Interviewer: The target is a Tim44-like domain-containing protein from Halobacteroidaceae.

Target sequence: MGKENDLDKIAQTVNIWCKSLIQKDEANLKSIVNPYNFRDKEIAYKNTKLIHQEDIQYTHTEYIEHVRLLWKKRKYLQTRTRDAVTYLMKEFAIYNATLQAKIKNKNDNSVIEYNDMDASFELLKIDNQWYLSGLTNIIRINN

Starting minibinder: MSEEEREFLRRQLTEHAERERALPAGAGSRQERMRRIAELGWLKDRYDRVTPPSGEAEALLAEAARALERMMR

The two are predicted to dock like this:
Amino acid sequence: MGKENDLDKIAQTVNIWCKSLIQKDEANLKSIVNPYNFRDKEIAYKNTKLIHQEDIQYTHTEYIEHVRLLWKKRKYLQTRTRDAVTYLMKEFAIYNATLQAKIKNKNDNSVIEYNDMDASFELLKIDNQWYLSGLTNIIRINN
Amino acid sequence: MSEEEREFLRRQLTEHAERERALPAGAGSRQERMRRIAELGWLKDRYDRVTPPSGEAEALLAEAARALERMMR
Repeated sequence: MGKENDLDKIAQTVNIWCKSLIQKDEANLKSIVNPYNFRDKEIAYKNTKLIHQEDIQYTHTEYIEHVRLLWKKRKYLQTRTRDAVTYLMKEFAIYNATLQAKIKNKNDNSVIEYNDMDASFELLKIDNQWYLSGLTNIIRINN
Repeated sequence: MSEEEREFLRRQLTEHAERERALPAGAGSRQERMRRIAELGWLKDRYDRVTPPSGEAEALLAEAARALERMMR
């Protein structure tokens, strides 16, 4: 019960993040983001060469505002994870998965599909509930 | 997928696994351990997915798995 229950709750938390982006559901997003902070890291490679890296430590409020700003520019048509591997500890977890997204740019209506991003979700267990405390997203562009 | 990507992953995975072997058990803050587990884990998982089975690949994946297990204690 214990370990399997934690694994289910962790997967559910990540799924809520995915659904919240699609639905623009700020309240649902707030409910699963660590109440204190959220680390957001993005790494992009083109043909194995690092072309972009950003690593931002947000407060809870700053992360929610960041997503609000993203929603002003983007519509998330699809967001999901596949092939997840969870590294579970007593009080924290790492959920590594392939992250797939289909995103519409609201300015010009173009659509970009990301089918093979590597995502590491960081989670903390607080008062018997799992919260997202970070995400590292790795984007690979191959020609 | 290219041989360049596989070689990049092999090199990165080797480097990170060796680093973990050199560190004391429980090294770093909780945040630092989380980050190291995430990084070693995604390297291992990605390398596993894109690399044909071989003795060399199996040995490296096993070393990485042992490092992860040690980090998670």

Designer: All the structures and changes in binding discussed here come from calculation, not from measurement.

Interviewer: What does M72Q do, near the end of the binder's third helix?

Designer: Predicted affinity falls sharply. In the parent, the best design so far, Met72 lies against the target's Tyr87 and Met89. With glutamine there, the binder cannot be placed reliably. The two side chains are similar in length, so the likely problem is a polar amide on a greasy patch.

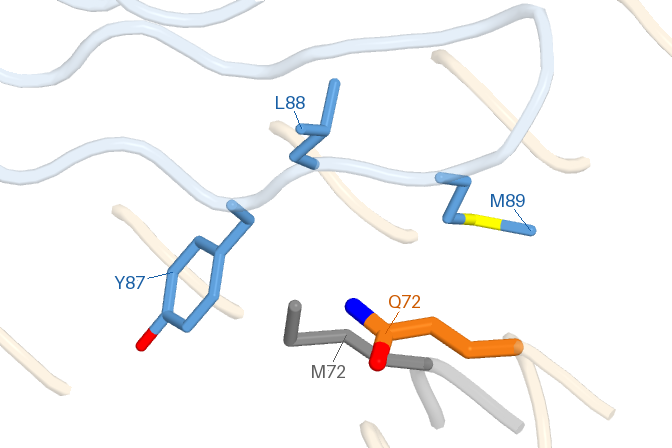
Close-up of M72Q by the target's Tyr87, Leu88 and Met89, with the old side chain gray, the new one orange and target residues blue. These views use one predicted model apiece and draw its polar contacts as dashes; the description keeps to bonds found in a majority of the models.

Interviewer: And E4D, in the first helix?

Designer: It is strongly disfavored by the calculation. Glu4 only grazes the target's Thr48, yet the mutant has no dependable binding mode. Aspartate keeps the charge but is shorter and less suited to a helix. That may matter, though so faint a contact hardly explains the result.

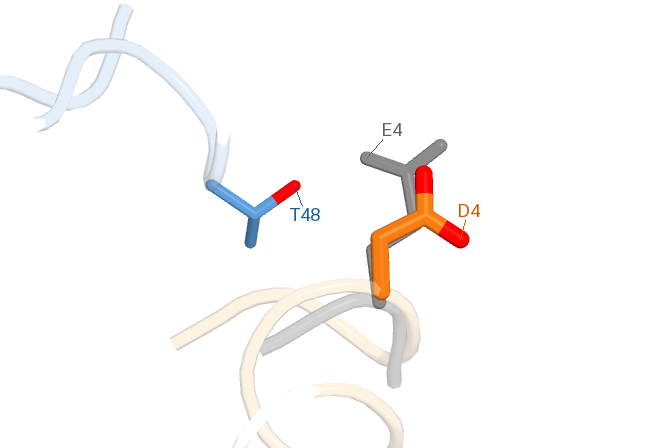
Close-up of E4D near the target's Thr48, with the mutant overlaid on the parent's pose.

Interviewer: One turn along that helix, how does F8L fare?

Designer: Predicted affinity falls. The ring of Phe8 rests on the target's Tyr45 and Thr48, whereas leucine loses the tyrosine and just brushes the threonine. Both residues are hydrophobic, so I infer that this spot needs the reach and broad face of the ring.

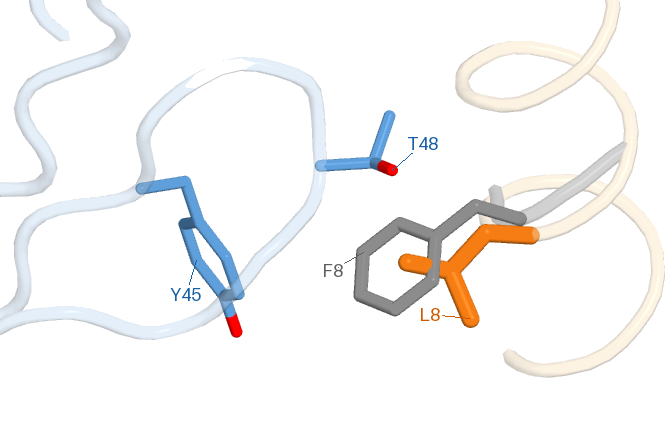
Close-up of F8L with the target's Tyr45 and Thr48.

Interviewer: What about the opposite exchange in the third helix, L68F?

Designer: The calculation disfavors it heavily. Leu68 sits against the target's Tyr87, and with phenylalanine the binder's position becomes uncertain. Aromatic rings can pair well, but only given the space and the angle. A rigid ring probably fits poorly where the leucine nestles.

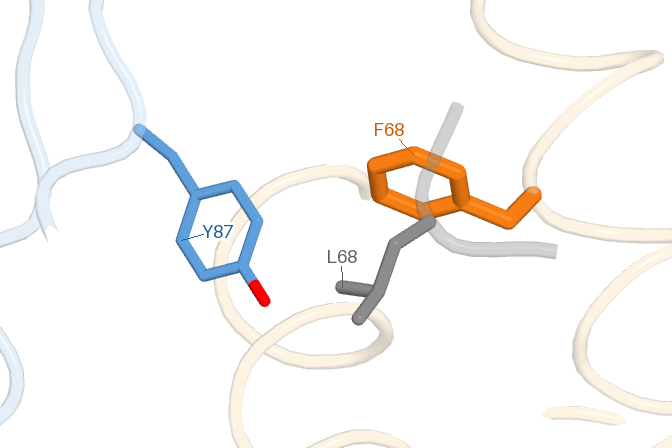
Close-up of L68F beside the target's Tyr87.

Interviewer: What happens with L9M, back in the first helix?

Designer: There is a large fall in predicted affinity. Leu9 makes only glancing contact with the target's Arg140, and the methionine mutant yields no trustworthy complex. The contacts don't account for that. Trading a branched side chain for a flexible one might disturb the binder's own packing, but that is a guess.

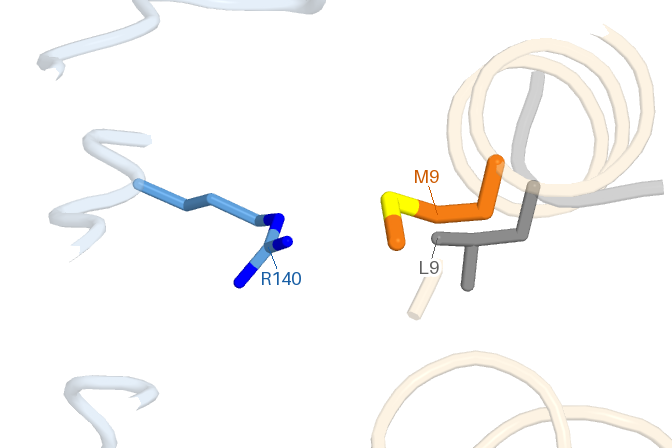
Close-up of L9M near the target's Arg140.

Interviewer: How does the second helix take K44L?

Designer: This mutant is strongly disfavored. Lys44 is at the fringe of the target's Tyr87, and leucine might seem a natural partner for that ring, but no clear docking emerges. The mutation also removes a positive charge, though the parent's slight contact does not reveal whether that matters.

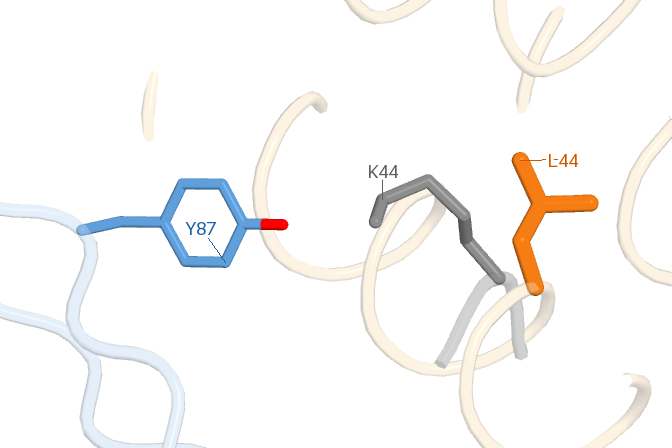
Close-up of K44L near the target's Tyr87.

Interviewer: And W42R, in the same helix?

Designer: Predicted affinity rises substantially. Trp42 leans on the target's Ile138. Arginine keeps that contact, extends to Asp118 and donates a hydrogen bond to Ser120. This part of the target's sheet mixes hydrophobic and polar groups, which plausibly suits a long carbon stem with a charged tip. Elsewhere, the binder's Glu5 gains a hydrogen bond to the target's Asn142, and its Arg30 loses touch with Glu91. The W42R mutant becomes the parent.

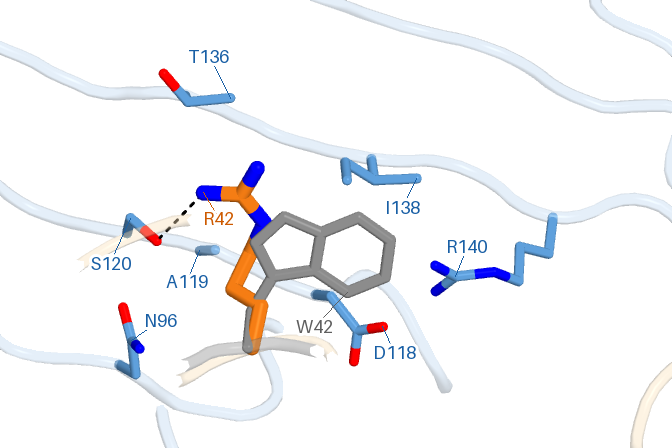
Close-up of W42R with target residues including Asp118, Ser120 and Ile138.

Interviewer: On that parent, what does M72R give?

Designer: A steep fall in predicted affinity. The binder docks differently, and instead of covering the target's Tyr87 and Met89, residue 72 forms a salt bridge with Glu62 and a hydrogen bond to the backbone of Gln57. Those sound attractive, but they belong to a much less favored arrangement. As with glutamine, a polar end seems ill matched to the original patch.

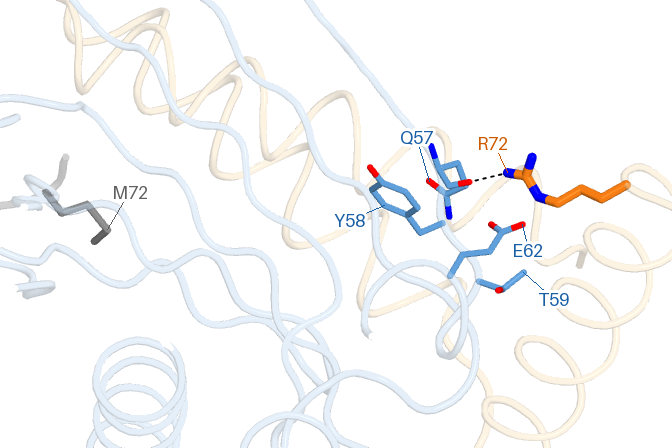
Close-up of M72R with the target's Gln57, Tyr58, Thr59 and Glu62, parent and mutant superimposed.

Interviewer: What does F8L do now that Arg42 is present?

Designer: It is disfavored again, this time by a wide margin. The binder adopts another pose, in which Leu8 has no lasting contact with the target. Leucine has now fallen short in both backgrounds, supporting the idea that the phenylalanine ring helps hold the first helix against the target's Tyr45 and Thr48.

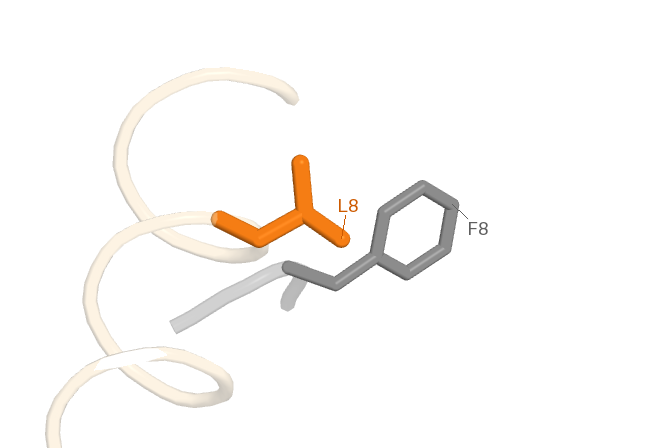
Close-up of F8L, parent and mutant superimposed, with no target residue drawn.

Interviewer: How about E4Q?

Designer: Predicted affinity falls a long way. In this parent, Glu4 skims the target's Asn47 and Thr48. The mutant sits differently, with Gln4 making no consistent contact. Aspartate kept the charge and glutamine keeps the length, so perhaps both features are needed, but these light contacts don't show why.

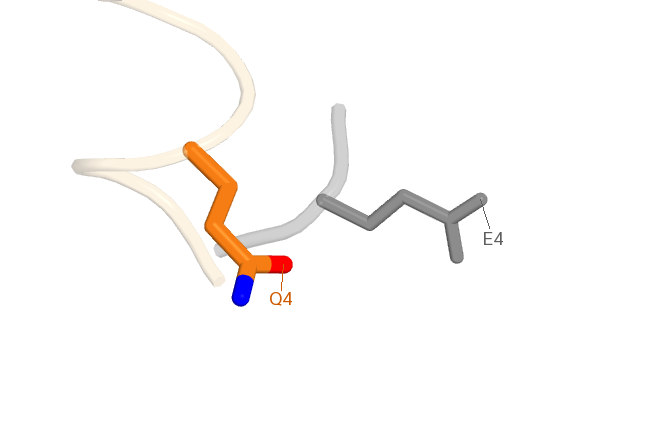
Close-up of E4Q, parent and mutant superimposed, with no target residue drawn.

Interviewer: What comes of R49N, late in the second helix?

Designer: The calculation strongly disfavors it. Arg49 forms a salt bridge with the target's Asp118, and the asparagine mutant cannot be docked with any certainty. A short, neutral side chain cannot replace that ion pair, which suggests that this acidic area wants a positive charge with a long reach.

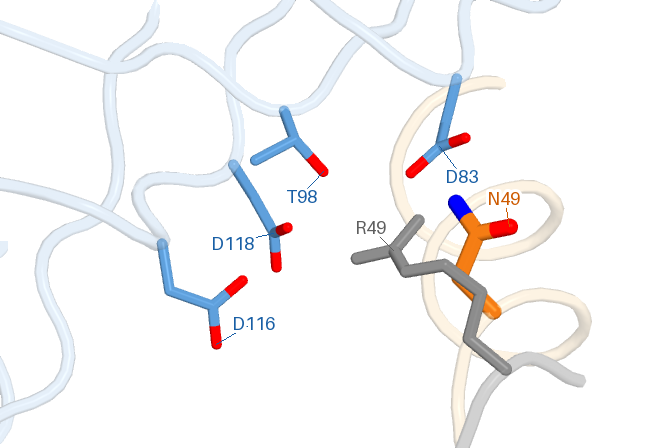
Close-up of R49N with the target's Asp83, Thr98, Asp116 and Asp118, the mutant overlaid on the parent's pose.

Interviewer: And A38G, in the middle of that helix?

Designer: Predicted affinity drops markedly. Ala38 tucks against the target's Ile94 while its backbone hydrogen-bonds to Asn96. Glycine holds neither contact, and the binder shifts. The first helix suffers too: Phe8 leaves the target's Tyr45 and Thr48, and Glu5 loses its hydrogen bond to Asn142. The alanine methyl probably both fills a small space and steadies the helix.

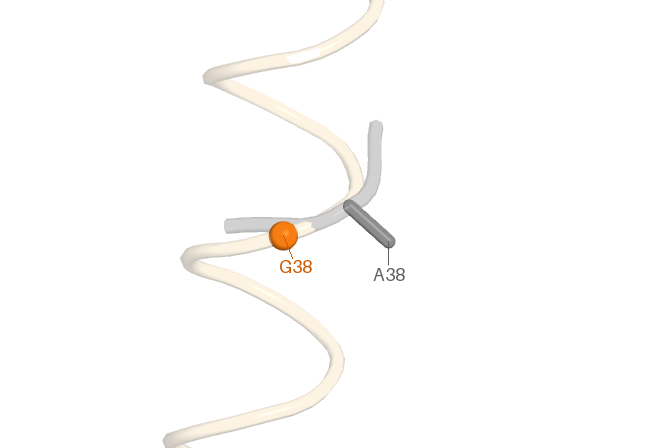
Close-up of A38G, parent and mutant superimposed, with no target residue drawn.

Interviewer: What is the result for M34F, a turn earlier?

Designer: It is heavily disfavored. Met34 fits among the target's Phe92, Ile94 and Glu122, and with phenylalanine the prediction offers no convincing placement. Methionine can bend to follow an uneven surface, while a wide, stiff ring presumably cannot settle between those neighbors.

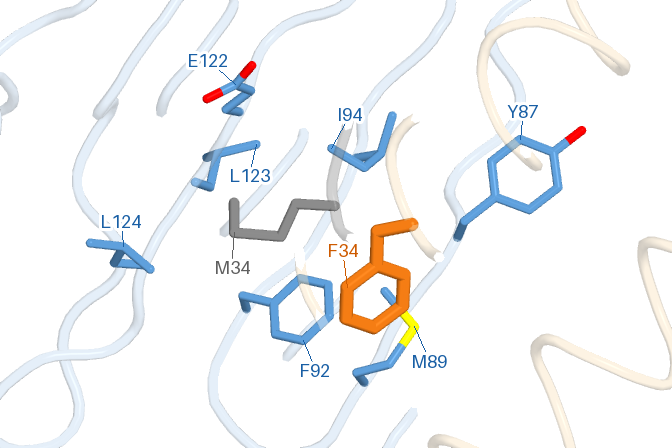
Close-up of M34F with target residues including Phe92, Ile94 and Glu122, the mutant overlaid on the parent's pose.

Interviewer: Returning to position 38, what about A38V?

Designer: That also brings a large fall in predicted affinity. The close approach of Ala38 to the target's Ile94 and Asn96 gives way to an ill-defined complex. Valine may crowd the spot, and like glycine it is a poorer helix former than alanine. Together, the two mutants suggest that a single methyl is about the size this position wants.

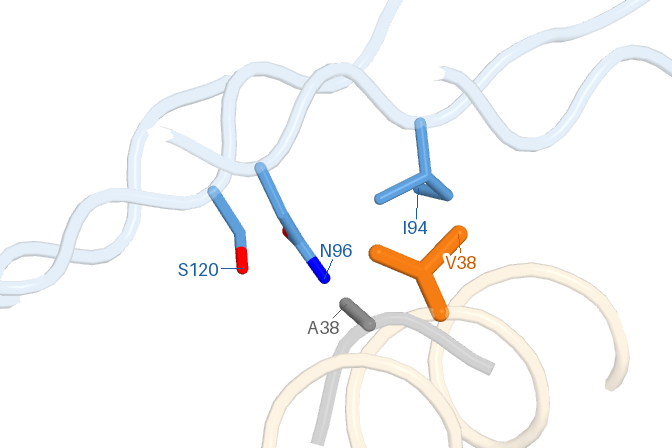
Close-up of A38V with the target's Ile94, Asn96 and Ser120, the mutant overlaid on the parent's pose.

Interviewer: How does M72F compare with the parent?

Designer: The calculation disfavors it by a lot. No reliable arrangement replaces the fit of Met72 on the target's Tyr87 and Met89. Since phenylalanine is nonpolar, polarity cannot be the whole story at this position. Taken with glutamine and arginine, it points to a need for a side chain that is both hydrophobic and pliable.

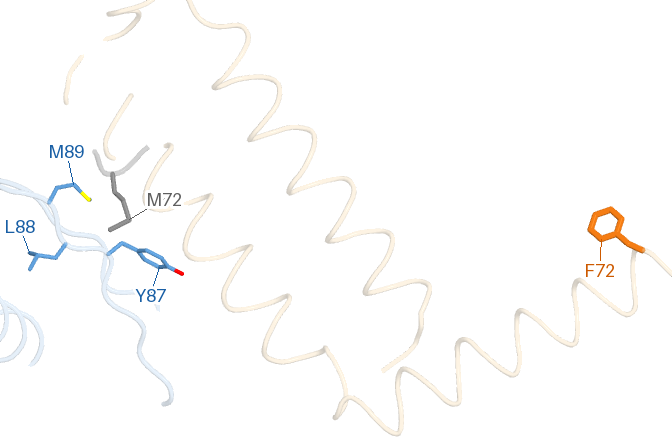
Close-up of M72F with the target's Tyr87, Leu88 and Met89, the mutant overlaid on the parent's pose.

Interviewer: What does R30K do, early in the second helix?

Designer: Predicted affinity falls steeply. Arg30 lies on the target's Phe92, but the mutant takes a different pose, with Lys30 finding no stable partner. The charge is unchanged, so shape is the likelier cause. Arginine's flat guanidinium group can spread over an aromatic ring in a way lysine's amine cannot.

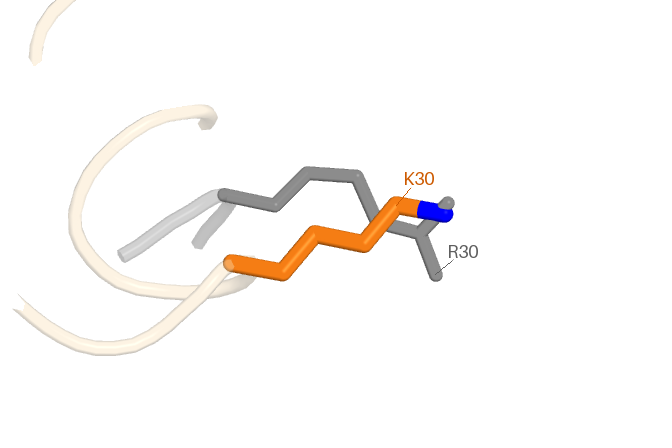
Close-up of R30K, parent and mutant superimposed, with no target residue drawn.

Interviewer: And G41T, farther along?

Designer: It is strongly disfavored by the calculation. Gly41 lightly touches the target's Tyr87 and Asn96, and with threonine the binding mode is unresolved. A glycine that touches the target even without a side chain may have little room to spare, so a branched residue could push the helix off the sheet.

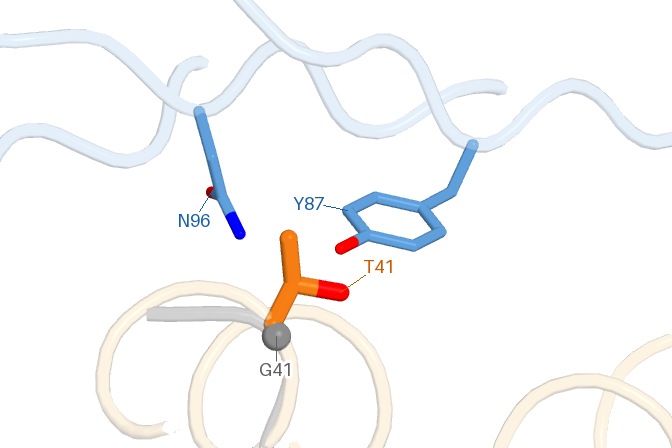
Close-up of G41T with the target's Tyr87 and Asn96, the mutant overlaid on the parent's pose.

Interviewer: What about the charge reversal D45K, in the same helix?

Designer: This one is favored, and predicted affinity rises. Asp45 touches the target's Val85 and hydrogen-bonds to Tyr87. Lysine gives those up, lies along Asp83 and Ala97, and hydrogen-bonds to Thr98 and the backbone of Asp83. Its length reaches new partners, and a positive charge probably suits these acidic surroundings better.

The binder's other residues adjust as well. Arg42 adds contact with the target's Thr136, Arg46 gains a hydrogen bond to the backbone of Asp116, and Arg49 switches its salt bridge from Asp118 to Asp116. Glu5 loses its hydrogen bond to Asn142. D45K joins W42R in the parent.

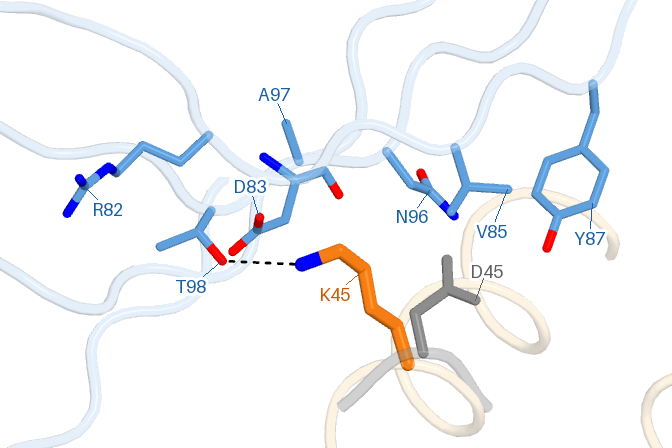
Close-up of D45K with target residues including Asp83, Val85, Tyr87, Ala97 and Thr98.

Interviewer: And next door, R46T?

Designer: Predicted affinity falls greatly. Arg46 forms salt bridges with the target's Asp116 and Asp118, bonds to the Asp116 backbone, and lies against Asp118 and Arg140. Threonine manages only a hydrogen bond to Asp118. It removes the positive charge close to Arg140, and the binder's Glu5 regains its bond to Asn142, but those gains seem minor beside the lost ion pairs.

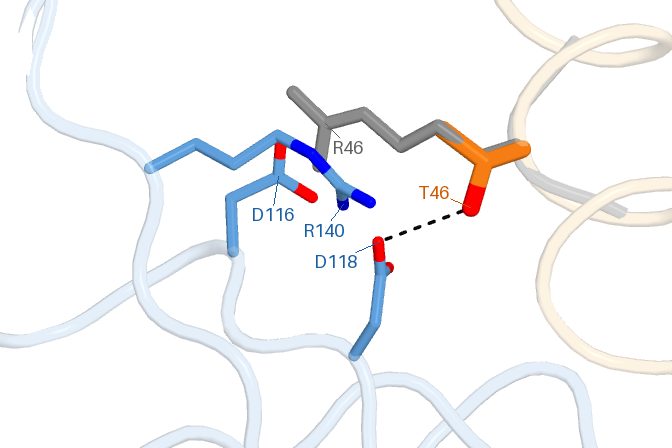
Close-up of R46T with the target's Asp116, Asp118 and Arg140.

Interviewer: Which design comes out best overall?

Designer: The one carrying W42R+D45K. Its predicted affinity is far above that of the starting design, and its interface is modelled with confidence.

Its sequence is: MSEEEREFLRRQLTEHAERERALPAGAGSRQERMRRIAELGRLKKRYDRVTPPSGEAEALLAEAARALERMMR

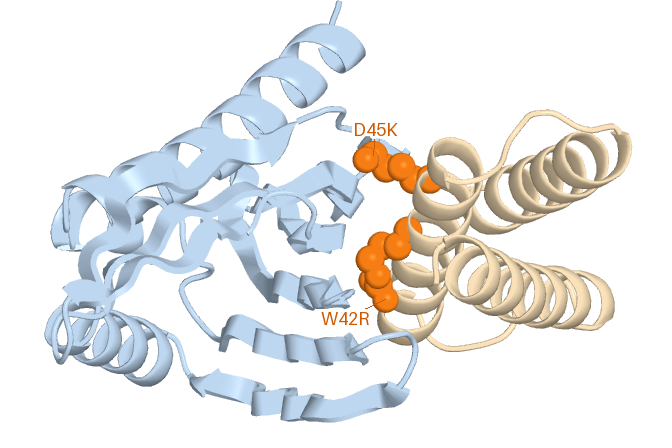
The whole final complex, with the target pale blue, the binder pale orange and the side chains that differ from the start as orange spheres.

Interviewer: What does this target want from a binder?

Designer: The predictions favor long, positively charged side chains along the later part of the second helix. The binder's Arg42 spans the target's Asp118, Ser120, Thr136 and Ile138, Lys45 reaches Asp83 and Thr98, and Arg46 and Arg49 supply the salt bridges to the acidic patch at Asp116 and Asp118.

Earlier in that helix, shape appears to matter most. The calculation prefers Arg30 on the target's Phe92, flexible Met34 between Phe92 and Ile94, and very small residues, Ala38 and Gly41, where the helix passes close to Asn96. On the flanks, it favors the binder's Leu68 and Met72 over the target's Tyr87 and Met89 patch, and aromatic Phe8 against Tyr45 and Thr48. Glu4, which hydrogen-bonds to Thr48 in the final model, is worth keeping, as are Leu9 and Lys44, though the reasons are less clear.

The predictions argue against rings at binder positions 34, 68 and 72, polar ends at 72, branched side chains at 38 and 41, and short, neutral ones at 46 and 49. Even mild swaps such as A38G, R30K and E4D are strongly disfavored, so chemical similarity alone is a poor guide on this surface.